# Fitting a nanobody to a phosphate transport regulator

The target is a phosphate transport regulator from unclassified Elusimicrobiota, or possibly one domain of it: MAFNFMPKEEKFFDFLTQQALNLTRAAEYFKAAVKDGVLDEAEVKKMRDLEHEGDTLAHEITDMLNRTFITPIDREDIYALANSLDDVLDLLNAMANRIKLYKIKPNDEYFAQFIDLLDQSAASLAKAVEHLHDTKRARRVLDHCIEVNRLENLGDAVREKAISHLFENEKDPMAVIKWKEIYETAEGALDKCEHVAKLIESILVKHG

The starting binder is a 112-residue nanobody: EVQLVESGGGLVQAGGSLRLSCVASGIISKRSALAWYRQPPGNERDWVATIALGLTEYADSVKGRFTVSRDNAKNTLYLQMNSLEPEDTATYYCWDLRDDIWGQGTLVTVSS

This is the structural model for those sequences.
């Protein structure tokens, strides 16, 4: 009988990579829905399905940690990375739910800018996670983490412009409250991406 | 497949200016983040500037002297470098973050 010969440490990185790729799929889907101006029941359900896939991957990582005596990197770092990636996905799902709950159209220019930045941050994070196990690619991993931080800085600038524009031009206080909350959740998702990047940087330092 | 080609490098005296170009051989998304990095001789690669959605950010060492811009119609990223110093001597690379594609680099040498 032939058994799977893949080392357990590769399985941890495989699950983390799948988690990061799932995040990129969610970001791409959300970006397409926002571009089309459609975030109805079907789109929100798809976002929830992707969030459930992320939850399943996070549980697989936790179960594997409970069954594994020796891990390829600090156990606490594996937990932190898995949870932080899941937190980004949760924030995407929360934004989709709030747009539906508030019954507003996702055709806002600033919101689209946030979602574009988030899509690019998710893609960079996936590249960083995908190569995290390979010491020969440590420089490339670091470059992606640095750019996630730069994208978050740009997101801060978008948030300031969006809030300023909202207070100057929106006459309905209820719309101001709704959009301000949505903009801050979107910027919060970029902040969480930066947190993931800083965690990856810390892991690289420990391994270097 | 997208390929990035840098140009405009060369030898310049301290205090001078150069304009670097990075031309894509395919279509780059208007919203793709693009960046300039540089590698001084014998040193590690350093971040210089990032542009996304018309928003820009610069390393402290080049702020106020360098300006990044892009022309989406020409699929071209630019770096205008003013008040050049010998410490700016490096091979300059452009990077398309989403596609993880780097150019081959263009050498800038600033003489004292």
């Amino acid at each position: 009988m032939a058994f799977n010969f893949m080392p357990k440490e590769e399985k941890f990185f495989d699950f983390l990579t799948q988690q990061a790729l799932n995040l990129t799929r969610a970001a791409e889907y959300f970006k397409a829905a926002v571009k089309d101006g459609v975030l109805d029941e079907a789109e929100v359900k798809k976002m929830r399905d992707l969030e459930h896939e992320g939850d399943t991957l996070a549980h697989e990582i936790t179960d594997m940690l409970n069954r594994t005596f020796i891990t390829p990197i600090d156990r606490e770092d594996i937990y932190a990375l898995a949870n932080s990636l899941d937190d980004v996905l949760d924030l995407l799902n929360a934004m989709a739910n709030r747009i539906k709950l508030y019954k507003i159209k996702p055709n806002d220019e600033y919101f689209a800018q946030f979602i574009d930045l988030l899509d690019q941050s998710a893609a960079s994070l996936a590249k960083a996670v995908e190569h995290l196990h390979d010491t020969k690619r440590a420089r490339r991993v670091l470059d992606h983490c640095i750019e996630v931080n730069r994208l978050e800085n740009l997101g801060d600038a978008v948030r300031e412009k969006a809030i300023s524009h909202l207070f100057e031009n929106e006459k309905d206080p209820m719309a101001v409250i709704k959009w301000k909350e949505i903009y801050e959740t979107a910027e919060g998702a970029l902040d969480k991406c930066e947190h993931v990047a800083k965690l990856i940087e810390s892991i690289l330092v420990k391994h270097g | 497949e997208v390929q990035l080609v840098e140009s405009g490098g060369g030898l310049v005296q301290a205090g001078g200016s150069l304009r670097l170009s990075c031309v894509a051989s395919g279509i780059i998304s208007k919203r793709s983040a693009l960046a300039w990095y540089r590698q001084p001789p014998g040193n590690e690669r350093d971040w210089v500037a990032t542009i996304a959605l018309g928003l820009t950010e610069y390393a402290d060492s080049v702020k106020g002297r360098f300006t990044v811009s892009r022309d989406n119609a020409k699929n071209t990223l630019y770096l205008q470098m003013n008040s050049l110093e010998p410490e700016d001597t490096a091979t300059y690379y452009c990077w398309d973050l989403r596609d993880d594609i780097w150019g081959q680099g263009t050498l800038v040498t600033v003489s004292s």

The site lies on target helices, where the hydrophobic Leu117, Leu151, Leu154 and Val158 sit among polar and charged residues. Numbering runs sequentially along each chain, and CDR1, CDR2 and CDR3 are the nanobody's variable loops.

Every structure and every effect on binding here comes from computation, not experiment. Each mutant is made from the best design so far, called the parent. The first parent is the starting nanobody, which has no reliable placement on the target.

## 1. S32A/L55T

Would S32A/L55T leave the nanobody binding any differently from the parent? Yes, it is predicted to bind more weakly.

The substitutions remove a hydroxyl in CDR1 and shorten a hydrophobic side chain in CDR2. Neither design can be placed confidently, so contacts cannot explain the decline.

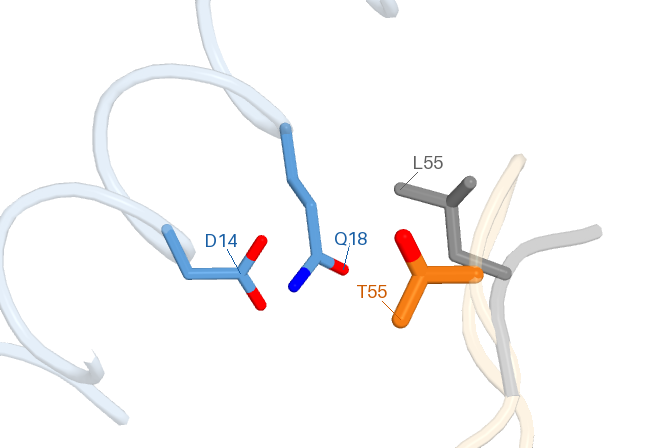
L55T near target Asp14 and Gln18, with the old binder laid onto the new pose, the old side chain gray, the new one orange and target residues blue. Here and below, any dashes link polar atoms that lie close in one sampled model; the description keeps to bonds found in a majority of the models.

## 2. L53I

Is the L53I mutant worse at binding than the parent? Yes, it is computed to be worse.

This CDR2 side chain stays hydrophobic but branches closer to the backbone. The pose remains uncertain, leaving the cause unknown, and the starting design stays the parent.

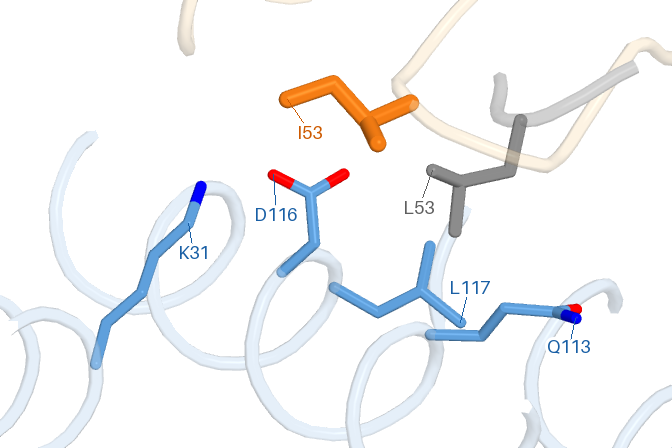
L53I with target Lys31, Gln113, Asp116 and Leu117.

## 3. R31S

Does R31S make the nanobody a weaker binder? No, it is predicted to be a far stronger one.

A confident pose now appears. In CDR1, Ser31 hydrogen-bonds to target Lys31 and Asp116, and its backbone to target Gln120. The long, positive arginine may have crowded this spot or been repelled by the target's lysine. R31S is carried forward.

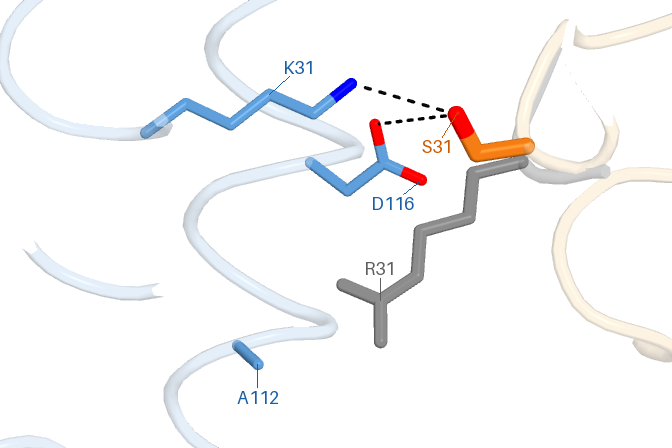
R31S with target Lys31, Ala112 and Asp116.

## 4. E57N/D99S

If E57N/D99S were the only difference from the parent, would binding remain the same? No, it would be expected to fall sharply.

In the parent, CDR2's Glu57 lies against target Arg150 and Asn153, forming a salt bridge with the former and a hydrogen bond with the latter. CDR3's Asp99 makes no lasting contact. The mutant has no reliable pose, and losing Glu57 seems the likelier cause, though this pair cannot establish that.

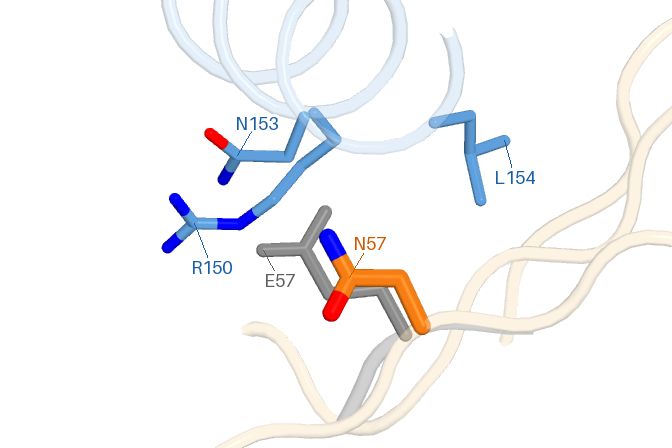
E57N with target Arg150, Asn153 and Leu154.

## 5. S31G

Would S31G change how the parent binds? Yes, modelled binding is weaker.

The binder's Gly31 keeps the backbone hydrogen bond to target Gln120 but has no hydroxyl for target Lys31 and Asp116. Serine therefore seems to offer useful polar contacts as well as small size.

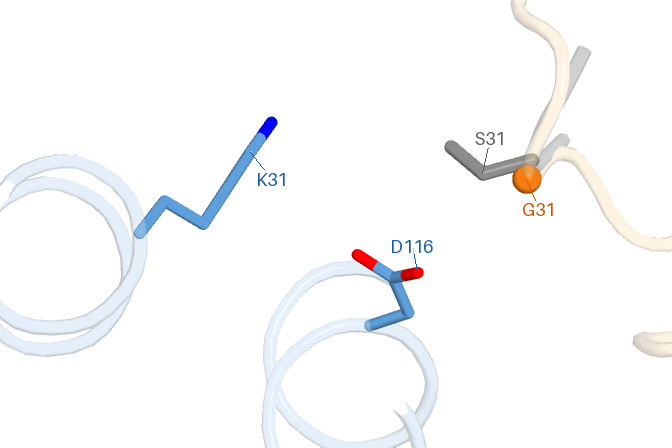
S31G with target Lys31 and Asp116.

## 6. E57N

Is the E57N mutant worse at binding than the parent? Yes, it is predicted to be far worse.

This substitution alone is enough to make the pose uncertain. Asparagine is shorter than glutamate and uncharged, so the loss of the salt bridge to target Arg150 is a plausible reason.

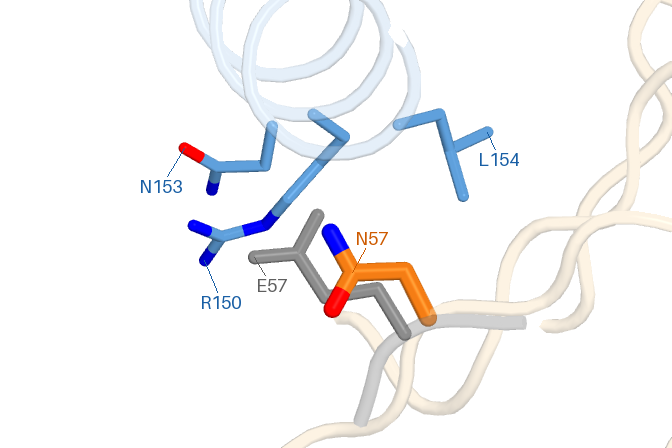
E57N beside target Arg150, Asn153 and Leu154.

## 7. S32G/L97V

Does S32G/L97V weaken binding? Yes, computed binding is much weaker.

CDR3's Leu97 rests against target Glu147 and Leu151, whereas the shorter valine reaches only Glu147. Binder residue 32 just grazes target Gln120 either way. Elsewhere, binder Ser31 loses its hydrogen bond to target Lys31, and binder Tyr37 its packing against Glu147. Poorer packing or a looser CDR1 could be responsible.

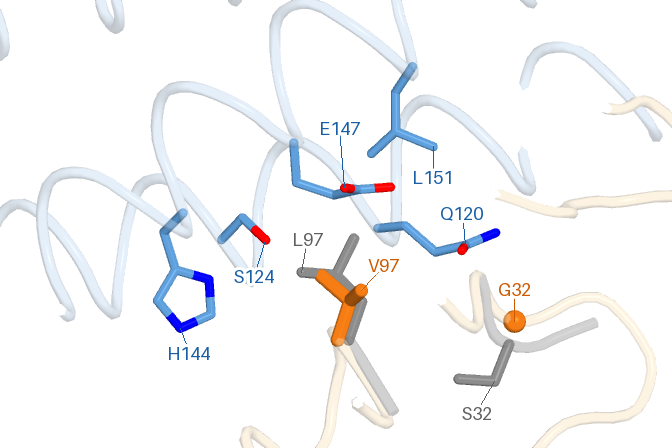
L97V and S32G with target Gln120, Ser124, His144, Glu147 and Leu151.

## 8. L55R/R98Y

If only L55R/R98Y set the mutant apart from the parent, would binding hold steady? No, a large decrease is predicted.

The parent's Leu55 contacts target Leu154. Its Arg98, in CDR3, forms a salt bridge with target Asp119, despite lying near the target's positive Lys31. The mutant cannot be placed reliably. Adding charge beside a hydrophobic patch and removing a salt bridge could each do harm.

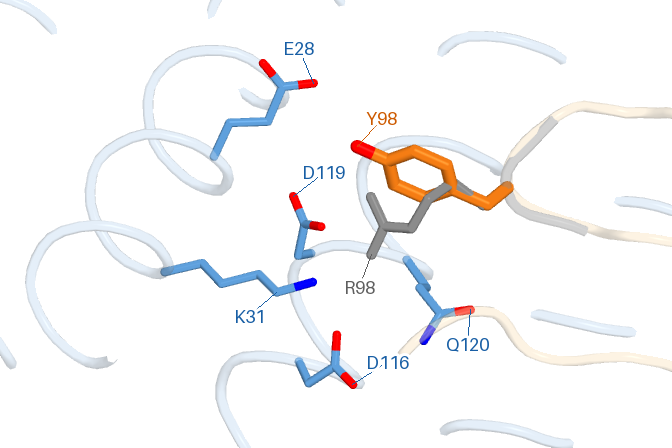
R98Y, with the mutant laid onto the parent's pose, near target Glu28, Lys31, Asp116, Asp119 and Gln120.

## 9. A52L/D99S

Would A52L/D99S leave the nanobody binding any differently? Yes, it is expected to bind more strongly.

CDR2's Ala52 only brushes target Leu117, Leu151 and Leu154, while Leu52 settles against target Asp116, Leu117 and Gln120. Binder residue 99 has no persistent contact before or after.

Neighbouring contacts shift too. Binder Ala33 gains packing with target Gln120, and binder Leu55 with target Gln113 and Leu117. Binder Ser31 loses its backbone bond to Gln120, while binder Tyr37 and Leu53 stop packing against target Glu147 and Gln113, respectively. Fuller packing around CDR2 probably explains the gain, although neither substitution is tested alone. Both are carried forward.

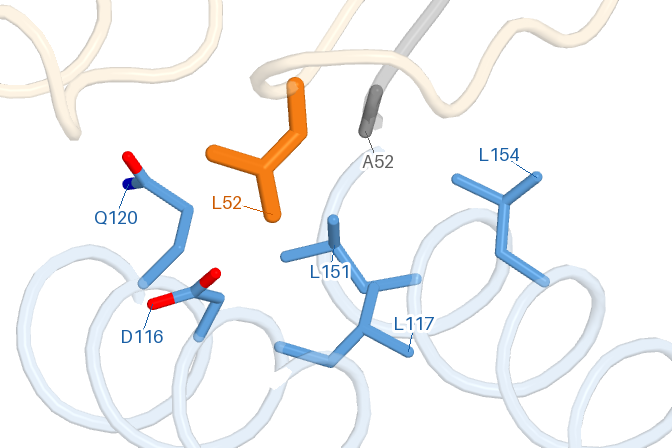
A52L with target Asp116, Leu117, Gln120, Leu151 and Leu154.

## 10. S31F/R98T

Is the S31F/R98T mutant a poorer binder than the parent? Yes, it is modelled as much poorer.

Binder Ser31 now only skims target Lys31, Asp119 and Gln120, and its replacement, Phe31, leans on that lysine. Binder Thr98 hydrogen-bonds to Gln120 but gives up arginine's salt bridge to Asp119. The added bulk, the lost charge or both may outweigh the new contacts.

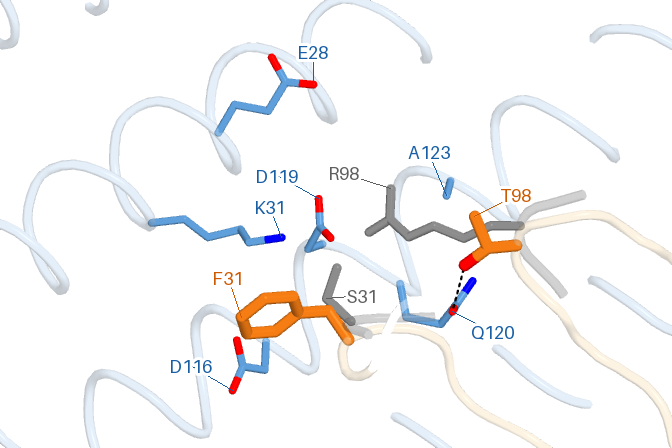
R98T and S31F with target Glu28, Lys31, Asp116, Asp119, Gln120 and Ala123.

## 11. G54S/R98K

Does G54S/R98K make the nanobody a weaker binder? No, the prediction is a stronger one.

Binder Lys98 keeps the salt bridge to target Asp119 and adds packing against target Gln120 and Ala123, suggesting that the slimmer positive side chain fits better. In CDR2, Ser54 lightly touches target Gln113, where glycine had no stable contact. The effects cannot be separated, and both substitutions join the parent.

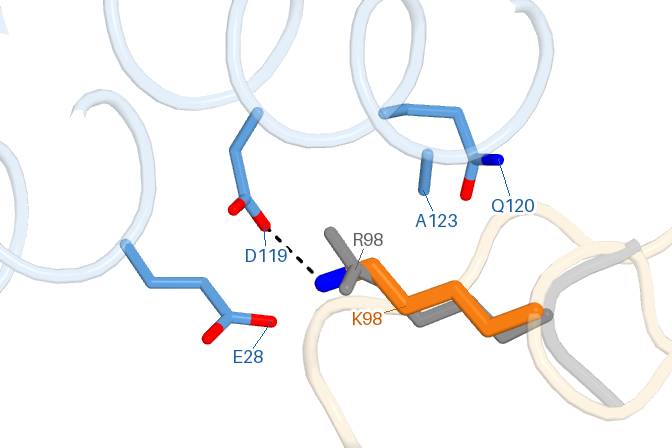
R98K with target Glu28, Asp119, Gln120 and Ala123.

## 12. S29D/S32A

If S29D/S32A were the only difference, would binding stay the same? No, it is computed to decrease.

CDR1's Ser29 has no regular partner, but Asp29 brings a negative charge near target Asp119. Binder residue 32 still only grazes target Gln120. Binder Lys98 now lies near target Lys31, and binder Tyr37 loses a hydrogen bond to target Arg150. Repulsion between like charges plausibly contributes.

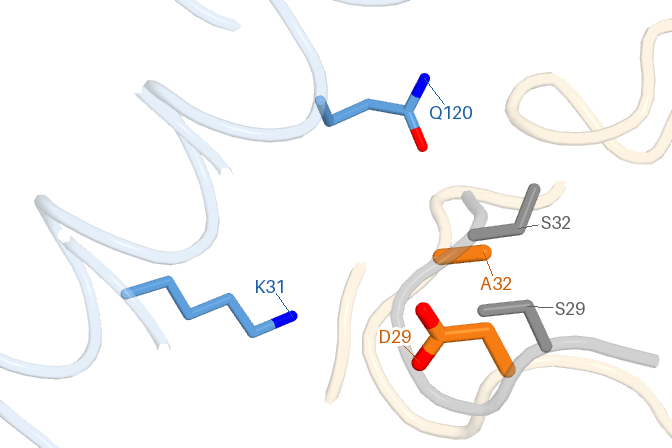
S32A and S29D with target Lys31 and Gln120.

## 13. L97F/D100S

Would L97F/D100S alter binding relative to the parent? Yes, predicted binding is far weaker.

In the parent's CDR3, Leu97 fits against target Gln120 and Glu147. Its neighbour Asp100 nestles among target Lys127, Arg140 and His144, with a salt bridge to the arginine and a hydrogen bond to the histidine. The mutant's placement is uncertain. Phenylalanine may be too bulky, and serine cannot supply aspartate's charge.

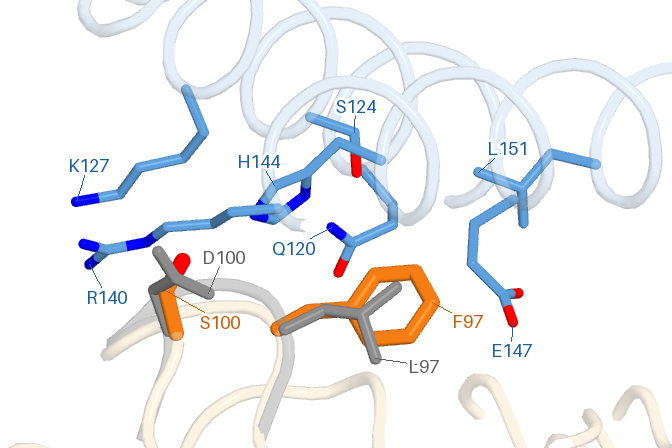
L97F and D100S, with the mutant laid onto the parent's pose, near target Gln120, Lys127, Arg140, His144 and Glu147.

## 14. W95R

Is the W95R mutant worse at binding than the parent? Yes, it is expected to be far worse.

Trp95, at the base of CDR3, covers target Asp143, His144 and Glu147. Arginine might seem suited to those acids, yet no dependable pose emerges. The broad aromatic surface apparently matters more here than an opposite charge.

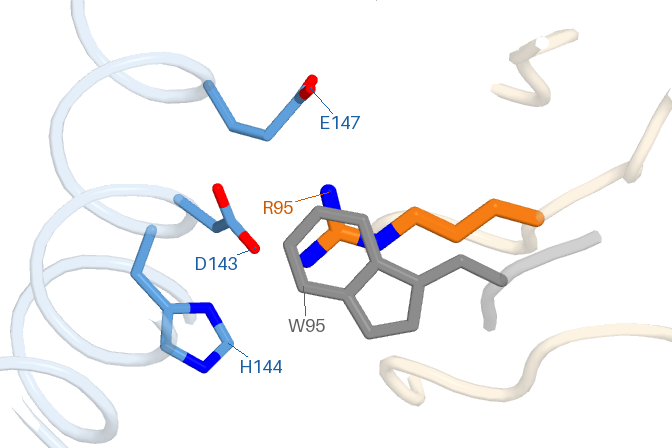
W95R with target Asp143, His144 and Glu147.

## 15. K30S

Does K30S weaken binding? No, modelled binding is essentially unchanged.

Neither lysine nor serine at this CDR1 position keeps contact with the target, which fits the neutral result. The parent retains Lys30.

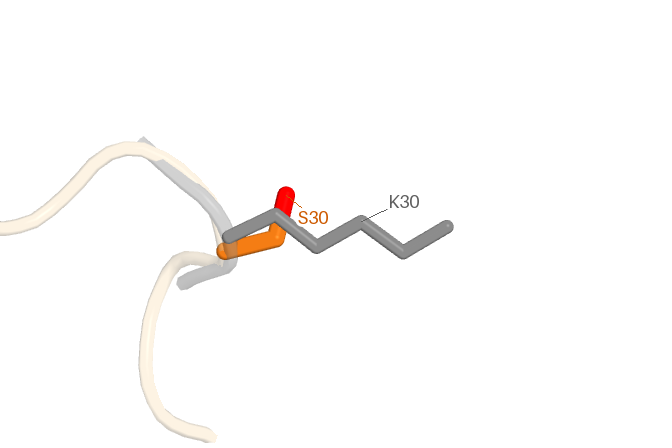
K30S, with no target residue close enough to be drawn.

## 16. L52P/D100Y

If the mutant differed from the parent only by L52P/D100Y, would binding remain the same? No, it is predicted to drop steeply.

Proline replaces the leucine that contacts target Asp116, Leu117 and Gln120, and it may distort CDR2. Tyrosine puts a large neutral ring where binder Asp100 paired with target Arg140 and His144. Either could explain why the mutant lacks a reliable pose.

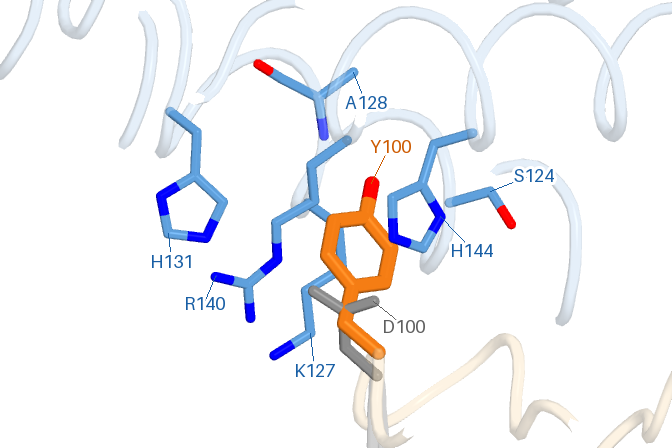
D100Y, with the mutant laid onto the parent's pose, near target Lys127, His131, Arg140 and His144.

## What this target wants from a binder

The best design is mutant 11, which carries R31S/A52L/G54S/R98K/D99S: EVQLVESGGGLVQAGGSLRLSCVASGIISKSSALAWYRQPPGNERDWVATILLSLTEYADSVKGRFTVSRDNAKNTLYLQMNSLEPEDTATYYCWDLKSDIWGQGTLVTVSS

Its interface is confidently modelled, and its predicted binding is far stronger than the starting nanobody's.

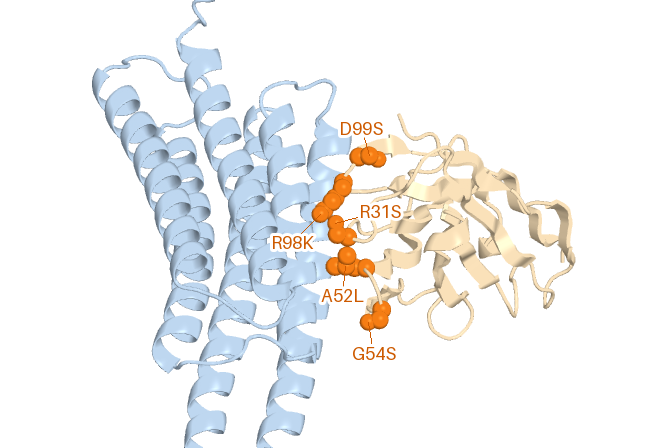
The whole final complex, with the target pale blue, the binder pale orange and the side chains that differ from the start as orange spheres.

The predictions favor hydrophobic packing from CDR2 and CDR3. Binder Leu52 and Leu55 together cover target Leu117, Leu154 and Val158, while binder Trp95 and Leu97 meet around target Glu147. They also favor matched charges: binder Glu57 beside target Arg150, binder Lys98 with target Asp119, and binder Asp100 with target Arg140. At binder position 31, small, polar serine does best, although its contacts fade in later parents.

The framework contributes as well. Its Tyr37 hydrogen-bonds to target Glu147 and Arg150, and its Glu44 and Arg45 form salt bridges with target Arg139 and Asp143, respectively. No mutant tests these positions.

Single substitutions give the clearest predicted warnings for the binder: avoid arginine or glycine at 31, asparagine at 57 and arginine at 95. Paired substitutions argue more tentatively against an acid at 29, proline at 52, a polar or charged residue at 55, resizing Leu97, and removing the charge at 98 or 100.